# Reading a minibinder interface on a bacterial SH3 domain-containing protein

The surface this binder covers runs from a cluster of aromatic side chains, across a set of strands, to loops at their edge. It belongs to an SH3 domain-containing protein from Gammaproteobacteria. The binder has 71 residues, with a proline-rich N-terminal loop followed by two helices.

Target sequence: MKYIVTEQHRSEYPEPISFSKGAVLAIGERYEGKEGWDNWYFCTTPGHAGGWVPGQVIERLPGEGGRALEDYCARELDVDPGELLEGGRQLNGWVWCHKGDLAGWVPLAVVRKQD

Starting binder: PPPPGRRRRGAADDEERRERQRRALIGLLIYLLTSDFPRELRKSNDPEEAERIARKYASEIEQILEMLAAL

All the structures and binding effects here are computed predictions rather than measurements. Each step changes the best design so far and is compared with it.

## The helices and the N-terminal loop

Step 1 changes the binder's Tyr31 to Ile. This tyrosine in helix 1 rests against the target's Leu61 and Pro62. The change leaves the predicted hold on the target about as it was. Ile31 keeps Leu61 but not Pro62, while the binder's Arg23 gains a salt bridge to target Glu64 and its Gln63 meets target Gly47. The aromatic ring seems dispensable, but with no net gain, tyrosine stays.

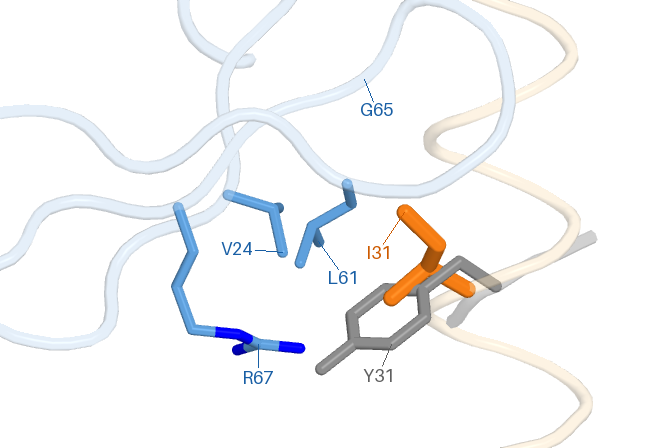
Binder Tyr31 to Ile near target Val24, Leu61, Gly65 and Arg67, with the old side chain gray, the new one orange and target residues blue. These views use one predicted model apiece and draw its polar contacts as dashes; the text follows the consensus of the predictions, so the two can differ.

In step 2, two changes are made to the binder: Pro3 to Gly and Glu60 to Leu. Pro3, in the loop, touches target Trp37, while Glu60, in helix 2, lies against target Val24 and pairs with target Arg67. The predicted outcome is a decline in binding, and no reliable bound arrangement emerges. Glycine makes a loop floppier and leucine cannot form a salt bridge, so either could be responsible. Both are dropped.

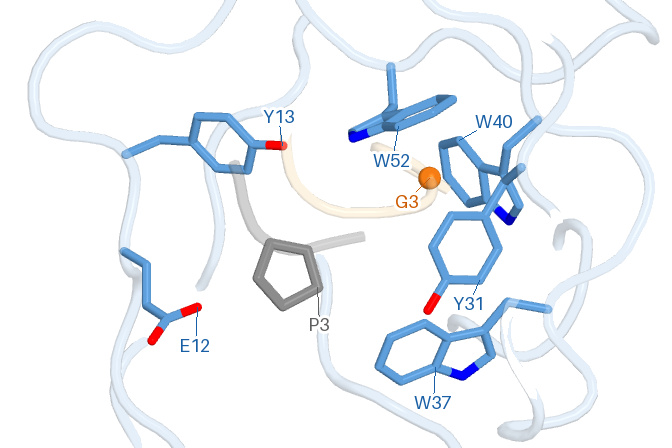
Binder Pro3 to Gly, overlaid on the earlier pose beside target Tyr13, Tyr31, Trp37, Trp40 and Trp52.

Step 3 changes Asp36 to Asn in helix 1, where the aspartate forms a salt bridge with target Arg67. If we introduce this amide, the prediction is looser binding. The binder's placement becomes uncertain, so Asp36 stays. Asparagine is nearly the same size but neutral, which suggests that the charge is what counts.

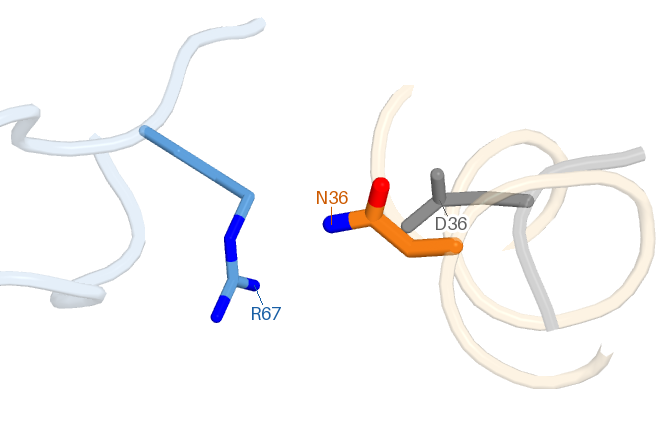
Binder Asp36 to Asn, shown with target Arg67.

Step 4 combines Arg20 to Tyr with Met67 to Lys. Arg20, in helix 1, only grazes target Glu64, and Met67, in helix 2, sits against target Thr44, Thr45 and Pro46. Assuming the binder acquires both, the complex is expected to be less stable. There is no trustworthy structure to inspect, and neither change is kept. Putting a charge into methionine's largely nonpolar contact could be costly, though the tyrosine may share the blame.

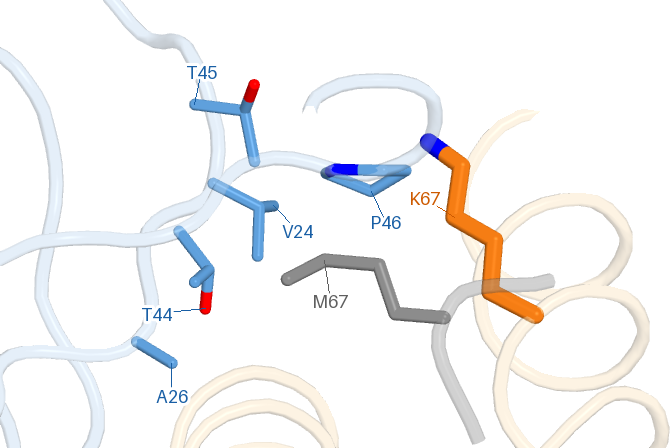
Binder Met67 to Lys, shown with target Val24, Ala26, Thr44, Thr45 and Pro46.

## Around the target's Arg67 and the aromatic cluster

Step 5 changes Asp36 to Glu, again at the salt bridge to target Arg67. In silico, this should raise affinity for the target. The bridge persists, the binder's Arg17 gains contact with target Phe42, and its Leu28 leaves target Val24. The extra methylene probably lets the carboxylate reach the arginine more comfortably. Glu36 is carried forward.

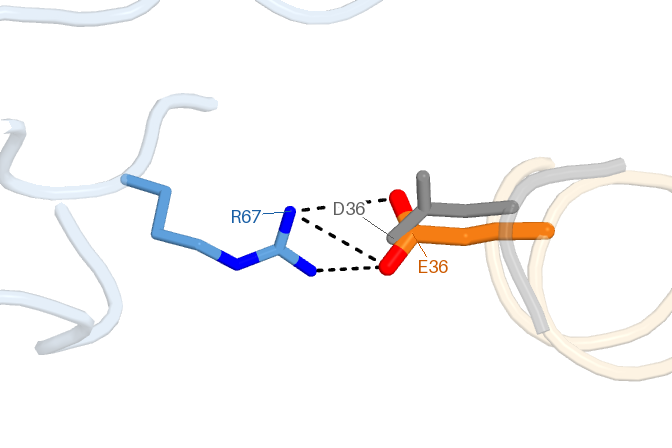
Binder Asp36 to Glu, shown with target Arg67.

Step 6 pairs Pro2 to Ser with Glu60 to Asp. Pro2 nestles among the target's Tyr31, Trp37, Trp40 and Trp52, with backbone hydrogen bonds to its Tyr13 and Trp52. Glu60 still meets target Val24 and Arg67. The resulting complex is predicted to be looser than with the best design so far.

Asp60 keeps both contacts. Ser2 touches just Tyr13 and Trp52 and makes a backbone hydrogen bond to target Trp94, while the binder's Pro3 moves in against target Tyr31, Trp40 and Trp52. Proline rings stack well on aromatic faces, so this reshuffling is the likelier cause, although the two changes are not separated. Neither is kept.

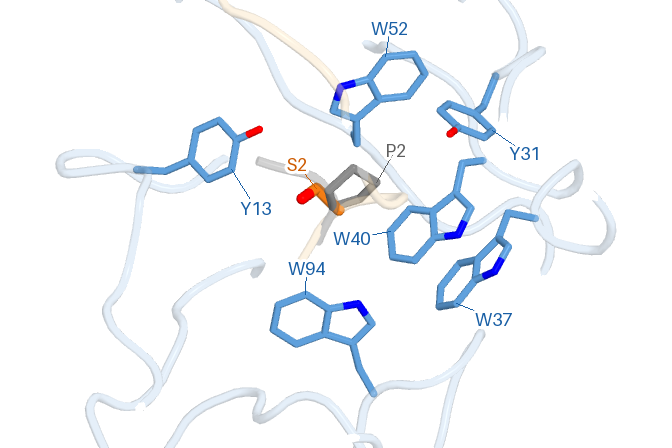
Binder Pro2 to Ser among target Tyr13, Tyr31, Trp37, Trp40, Trp52 and Trp94.

Step 7 changes Glu60 to Arg, reversing the charge that sits by target Val24 and Arg67. This leaves the predicted hold far looser, with no dependable docking position. Repulsion between the new arginine and target Arg67 is a reasonable explanation. Glu60 stays.

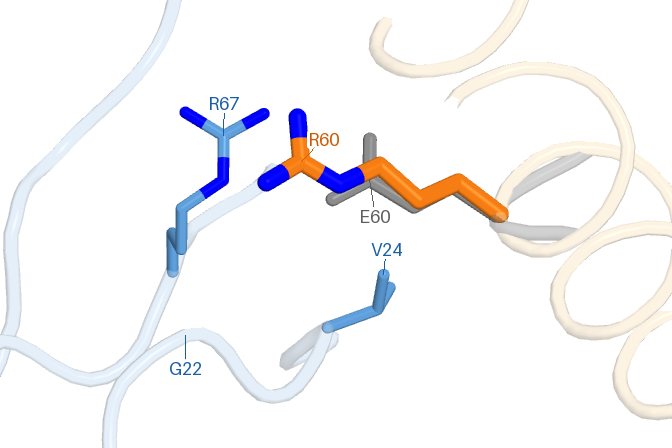
Binder Glu60 to Arg, overlaid on the earlier pose near target Gly22, Val24 and Arg67.

In step 8, the changes are Arg7 to Leu and Arg20 to Tyr. Arg7, in the loop, forms a salt bridge with target Glu29 and lies against target Phe42 and Trp52, while Arg20 now touches target Gly28. The computed outcome for binding is a decline. Leu7 touches all three of the arginine's partners but cannot pair charges, and Tyr20 keeps Gly28 and adds a hydrogen bond to target Glu64. The lost salt bridge may matter, but Tyr20 appears in two weaker designs and is never tested alone. Both arginines stay.

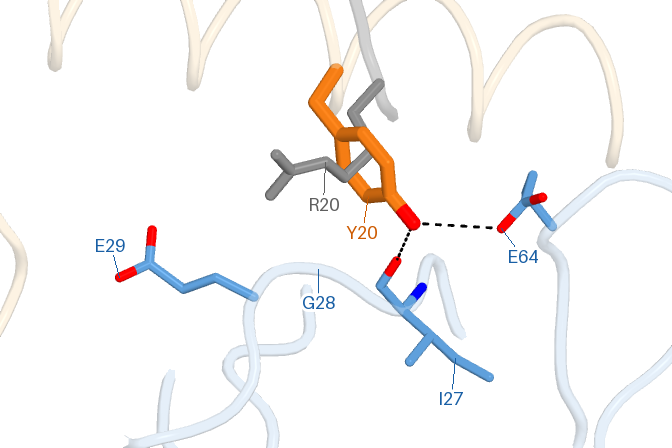
Binder Arg20 to Tyr, shown with target Ile27, Gly28, Glu29 and Glu64.

Step 9 changes Glu36 to Ser, at the position paired with target Arg67. If we introduce serine, what we expect to see is looser binding. Ser36 hardly reaches the arginine, and target Val24 trades its contact with binder Glu60 for one with binder Leu28. As with asparagine, the missing negative charge is the probable cause, so Glu36 stays.

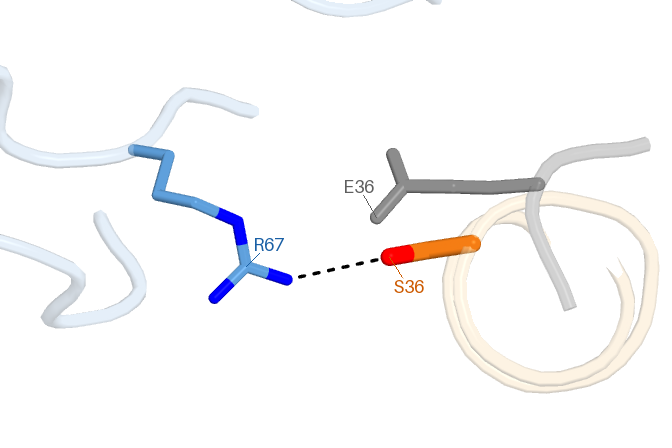
Binder Glu36 to Ser, shown with target Arg67.

## Along helix 1

Step 10 changes Leu28 to Gln. At this point the leucine lies against target Leu61 and Gly65. Assuming the binder acquires glutamine here, the modelled complex will be less stable. Gln28 keeps both contacts and adds a hydrogen bond to the backbone of target Gly66, while the binder's Arg17 loses target Phe42. The new bond may not repay the cost of taking an amide out of water in this setting. Leu28 stays.

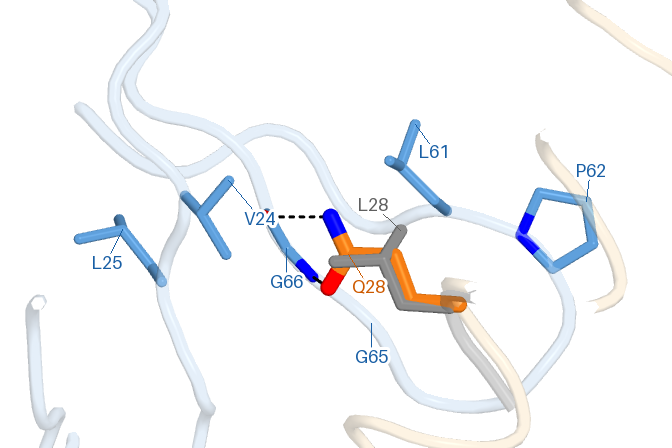
Binder Leu28 to Gln, shown with target Val24, Leu25, Leu61, Pro62, Gly65 and Gly66.

Step 11 changes Arg17 to Tyr. This arginine both pairs with target Glu29 and leans on target Phe42. In silico, the change should lower affinity. Tyr17 retains only Phe42, and although binder Gln21 gains a hydrogen bond to target Thr44, binder Pro2 loses both backbone hydrogen bonds. Arginine is kept, and it seems to suit this spot because it serves an acid and a ring at once.

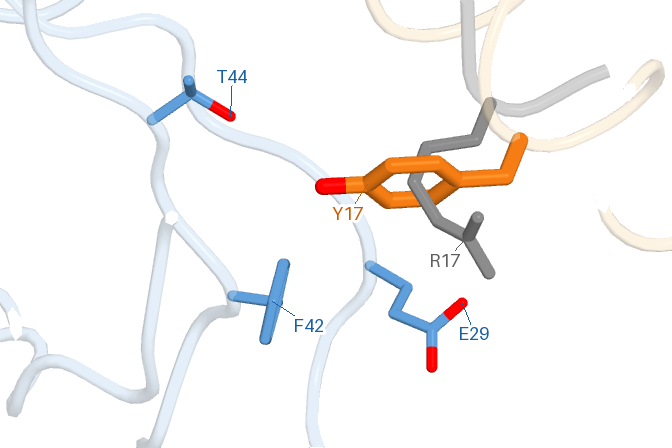
Binder Arg17 to Tyr, shown with target Glu29, Phe42 and Thr44.

Step 12 changes Asp14 to Leu, at a helix 1 position with no lasting contact with the target. The complex with Leu14 is predicted to be tighter than with the best design so far. The leucine makes no lasting contact either, and binder Pro2 loses its hydrogen bond to target Trp52 while binder Arg7 leaves target Phe42 and Trp52. The contacts do not explain the gain. Leucine may favor the helix, or removing an acid may help near an acidic surface. Leu14 is carried forward.

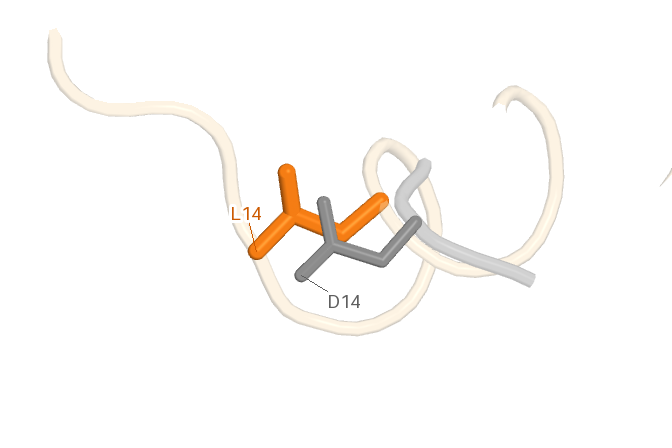
Binder Asp14 to Leu, with no target residue close enough to be drawn.

Step 13 combines Arg20 to Gln with Leu25 to Gln. Arg20 now rests on target Glu29, and Leu25 on target Ala26. Together the changes leave the predicted hold far looser. The binder shifts: Gln20 has no steady partner, Gln25 hydrogen bonds to the backbone of target Thr45, Gly47 and His48, and binder Arg17 loses target Glu29 and Phe42. Losing a small hydrophobic contact may let the helix slide, though either change could contribute. Both are dropped.

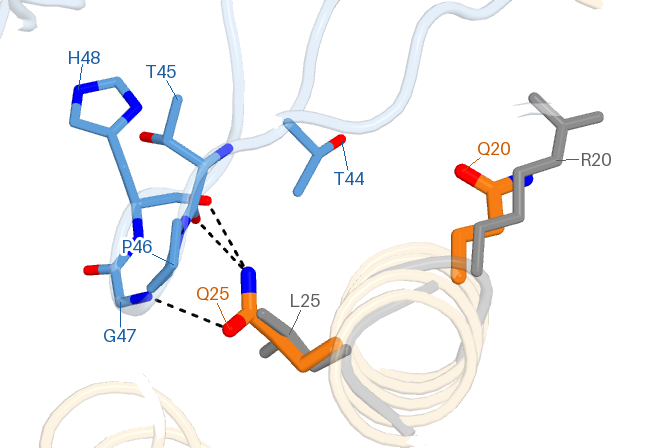
Binder Leu25 to Gln and Arg20 to Gln, with the old binder overlaid on the new pose near target Thr44, Thr45, Pro46, Gly47 and His48.

## The loop and the helix faces over the strands

In step 14, the changes are Pro3 to His and Ala24 to Ser. Pro3 touches target Trp37 and makes a backbone hydrogen bond to target Tyr13, while Ala24, in helix 1, meets target Ala26 and Glu64. The predicted outcome for binding is an improvement.

His3 hydrogen bonds to target Glu12 and Glu76 and lies against target Trp94. Ser24 bonds to the backbone of target Ile27, and binder Gln21 now bonds to that of target Ala26. Binder Glu60 loses its bridge to target Arg67, so that pair is apparently not essential. Both new side chains find polar partners, which plausibly explains the gain, but neither can take the credit alone. Both are carried forward.

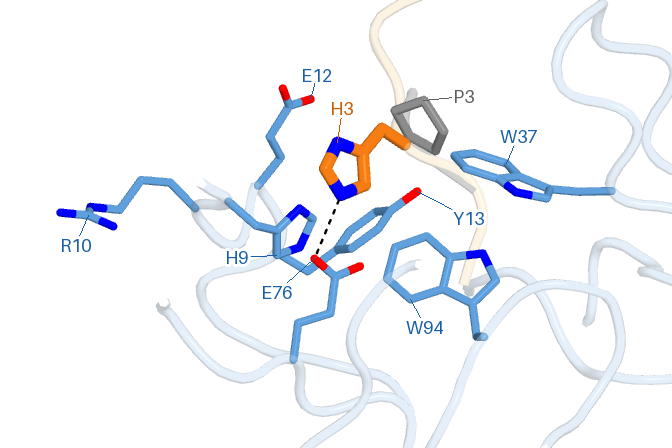
Binder Pro3 to His, shown with target His9, Arg10, Glu12, Tyr13, Trp37, Glu76 and Trp94.

Step 15 changes Met67 to Ile. The methionine now spans target Val24, Ala26, Thr45 and Pro46. If we introduce isoleucine, the prediction is much looser binding. Ile67 reaches only Pro46, and binder Gln21 loses target Ala26, although binder Arg20 gains a salt bridge to target Glu29. Being hydrophobic is apparently not enough, since a short, branched side chain covers less of this patch. Met67 stays.

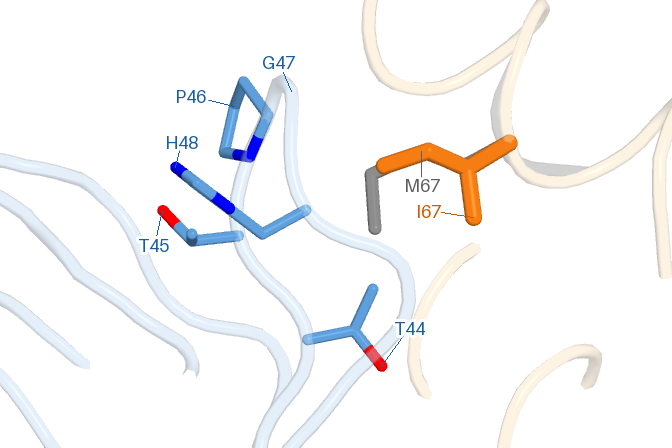
Binder Met67 to Ile, with the old binder overlaid on the new pose near target Thr44, Thr45, Pro46, Gly47 and His48.

Step 16 tries Leu28 to Gln on the updated binder, where the leucine touches target Val24. Assuming the binder acquires it, the complex is expected to be about as stable as before. Gln28 touches target Leu61 and again bonds to the Gly66 backbone, while binder Ser24 gains a bond to the backbone of target Glu64. The cost of glutamine therefore seems to depend on its neighbors. With no advantage to switching, Leu28 stays.

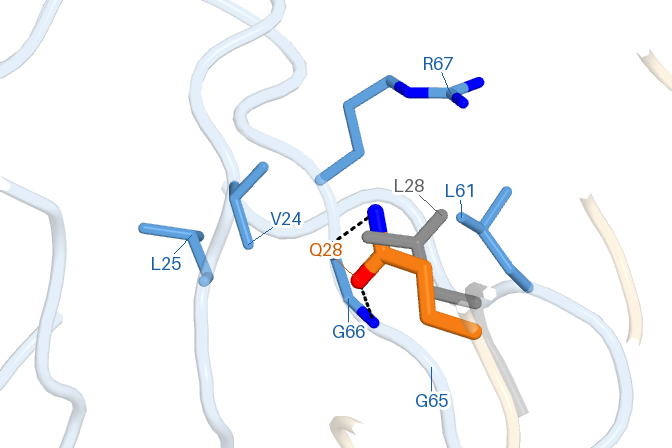
Binder Leu28 to Gln, shown with target Val24, Leu25, Leu61, Gly65, Gly66 and Arg67.

Step 17 combines Arg17 to His with Glu36 to Trp. Arg17 engages target Glu29 and Phe42, and Glu36 pairs with target Arg67. In silico, these changes should lower affinity sharply. No convincing bound structure results, and neither is kept. Removing the charged partners of two salt bridges is the likely reason, consistent with the single changes at both positions.

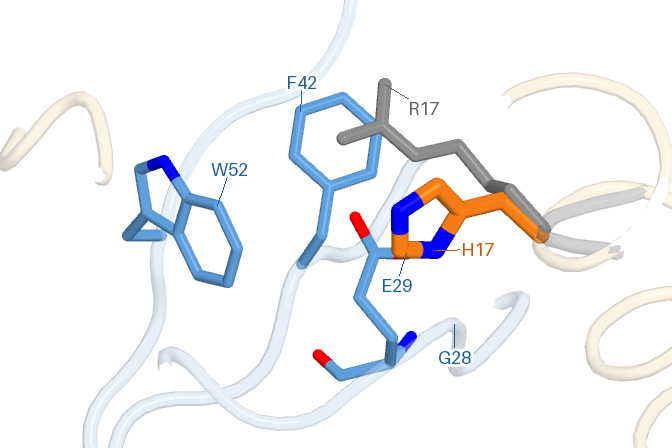
Binder Arg17 to His, overlaid on the earlier pose near target Gly28, Glu29, Phe42 and Trp52.

## What this surface wants from a binder

The best design overall comes from step 14 and carries Pro3 to His, Asp14 to Leu, Ala24 to Ser and Asp36 to Glu. It is predicted to bind far better than the start, with a confidently modelled interface.

Final binder: PPHPGRRRRGAADLEERRERQRRSLIGLLIYLLTSEFPRELRKSNDPEEAERIARKYASEIEQILEMLAAL

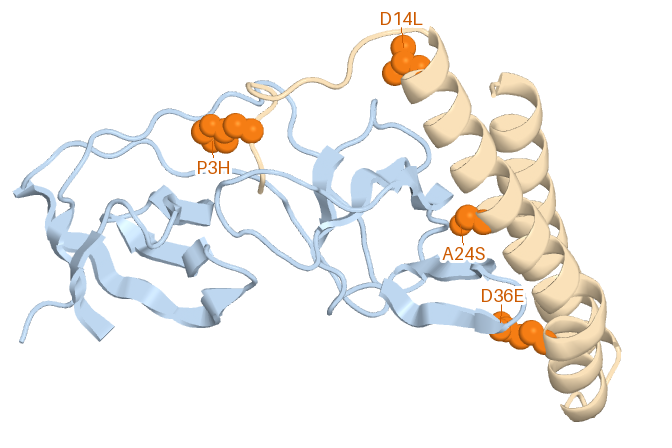
The whole final complex, with the target pale blue, the binder pale orange and the side chains that differ from the start as orange spheres.

The clearest preferences in the predictions are for arginine at binder position 17, against target Glu29 and Phe42, glutamate at 36, facing target Arg67, and long, flexible methionine at 67, over target Val24, Ala26, Thr45 and Pro46.

The favored design also keeps Pro1 and Pro2 in the target's aromatic cluster and Leu25 on target Ala26, though none is tested alone. His3 and Ser24 are favored as a pair, offering hydrogen bonds to the target's acids and strand backbone. Leucine is preferred to aspartate at binder position 14 for reasons that remain unclear, and position 31 tolerates isoleucine.

The predictions argue against neutral residues at binder position 36, a positive charge at 60, tyrosine at 17 and isoleucine at 67. They also discourage giving up hydrophobic contact or a salt bridge just to gain a hydrogen bond, since several designs add one and are still predicted to bind no better.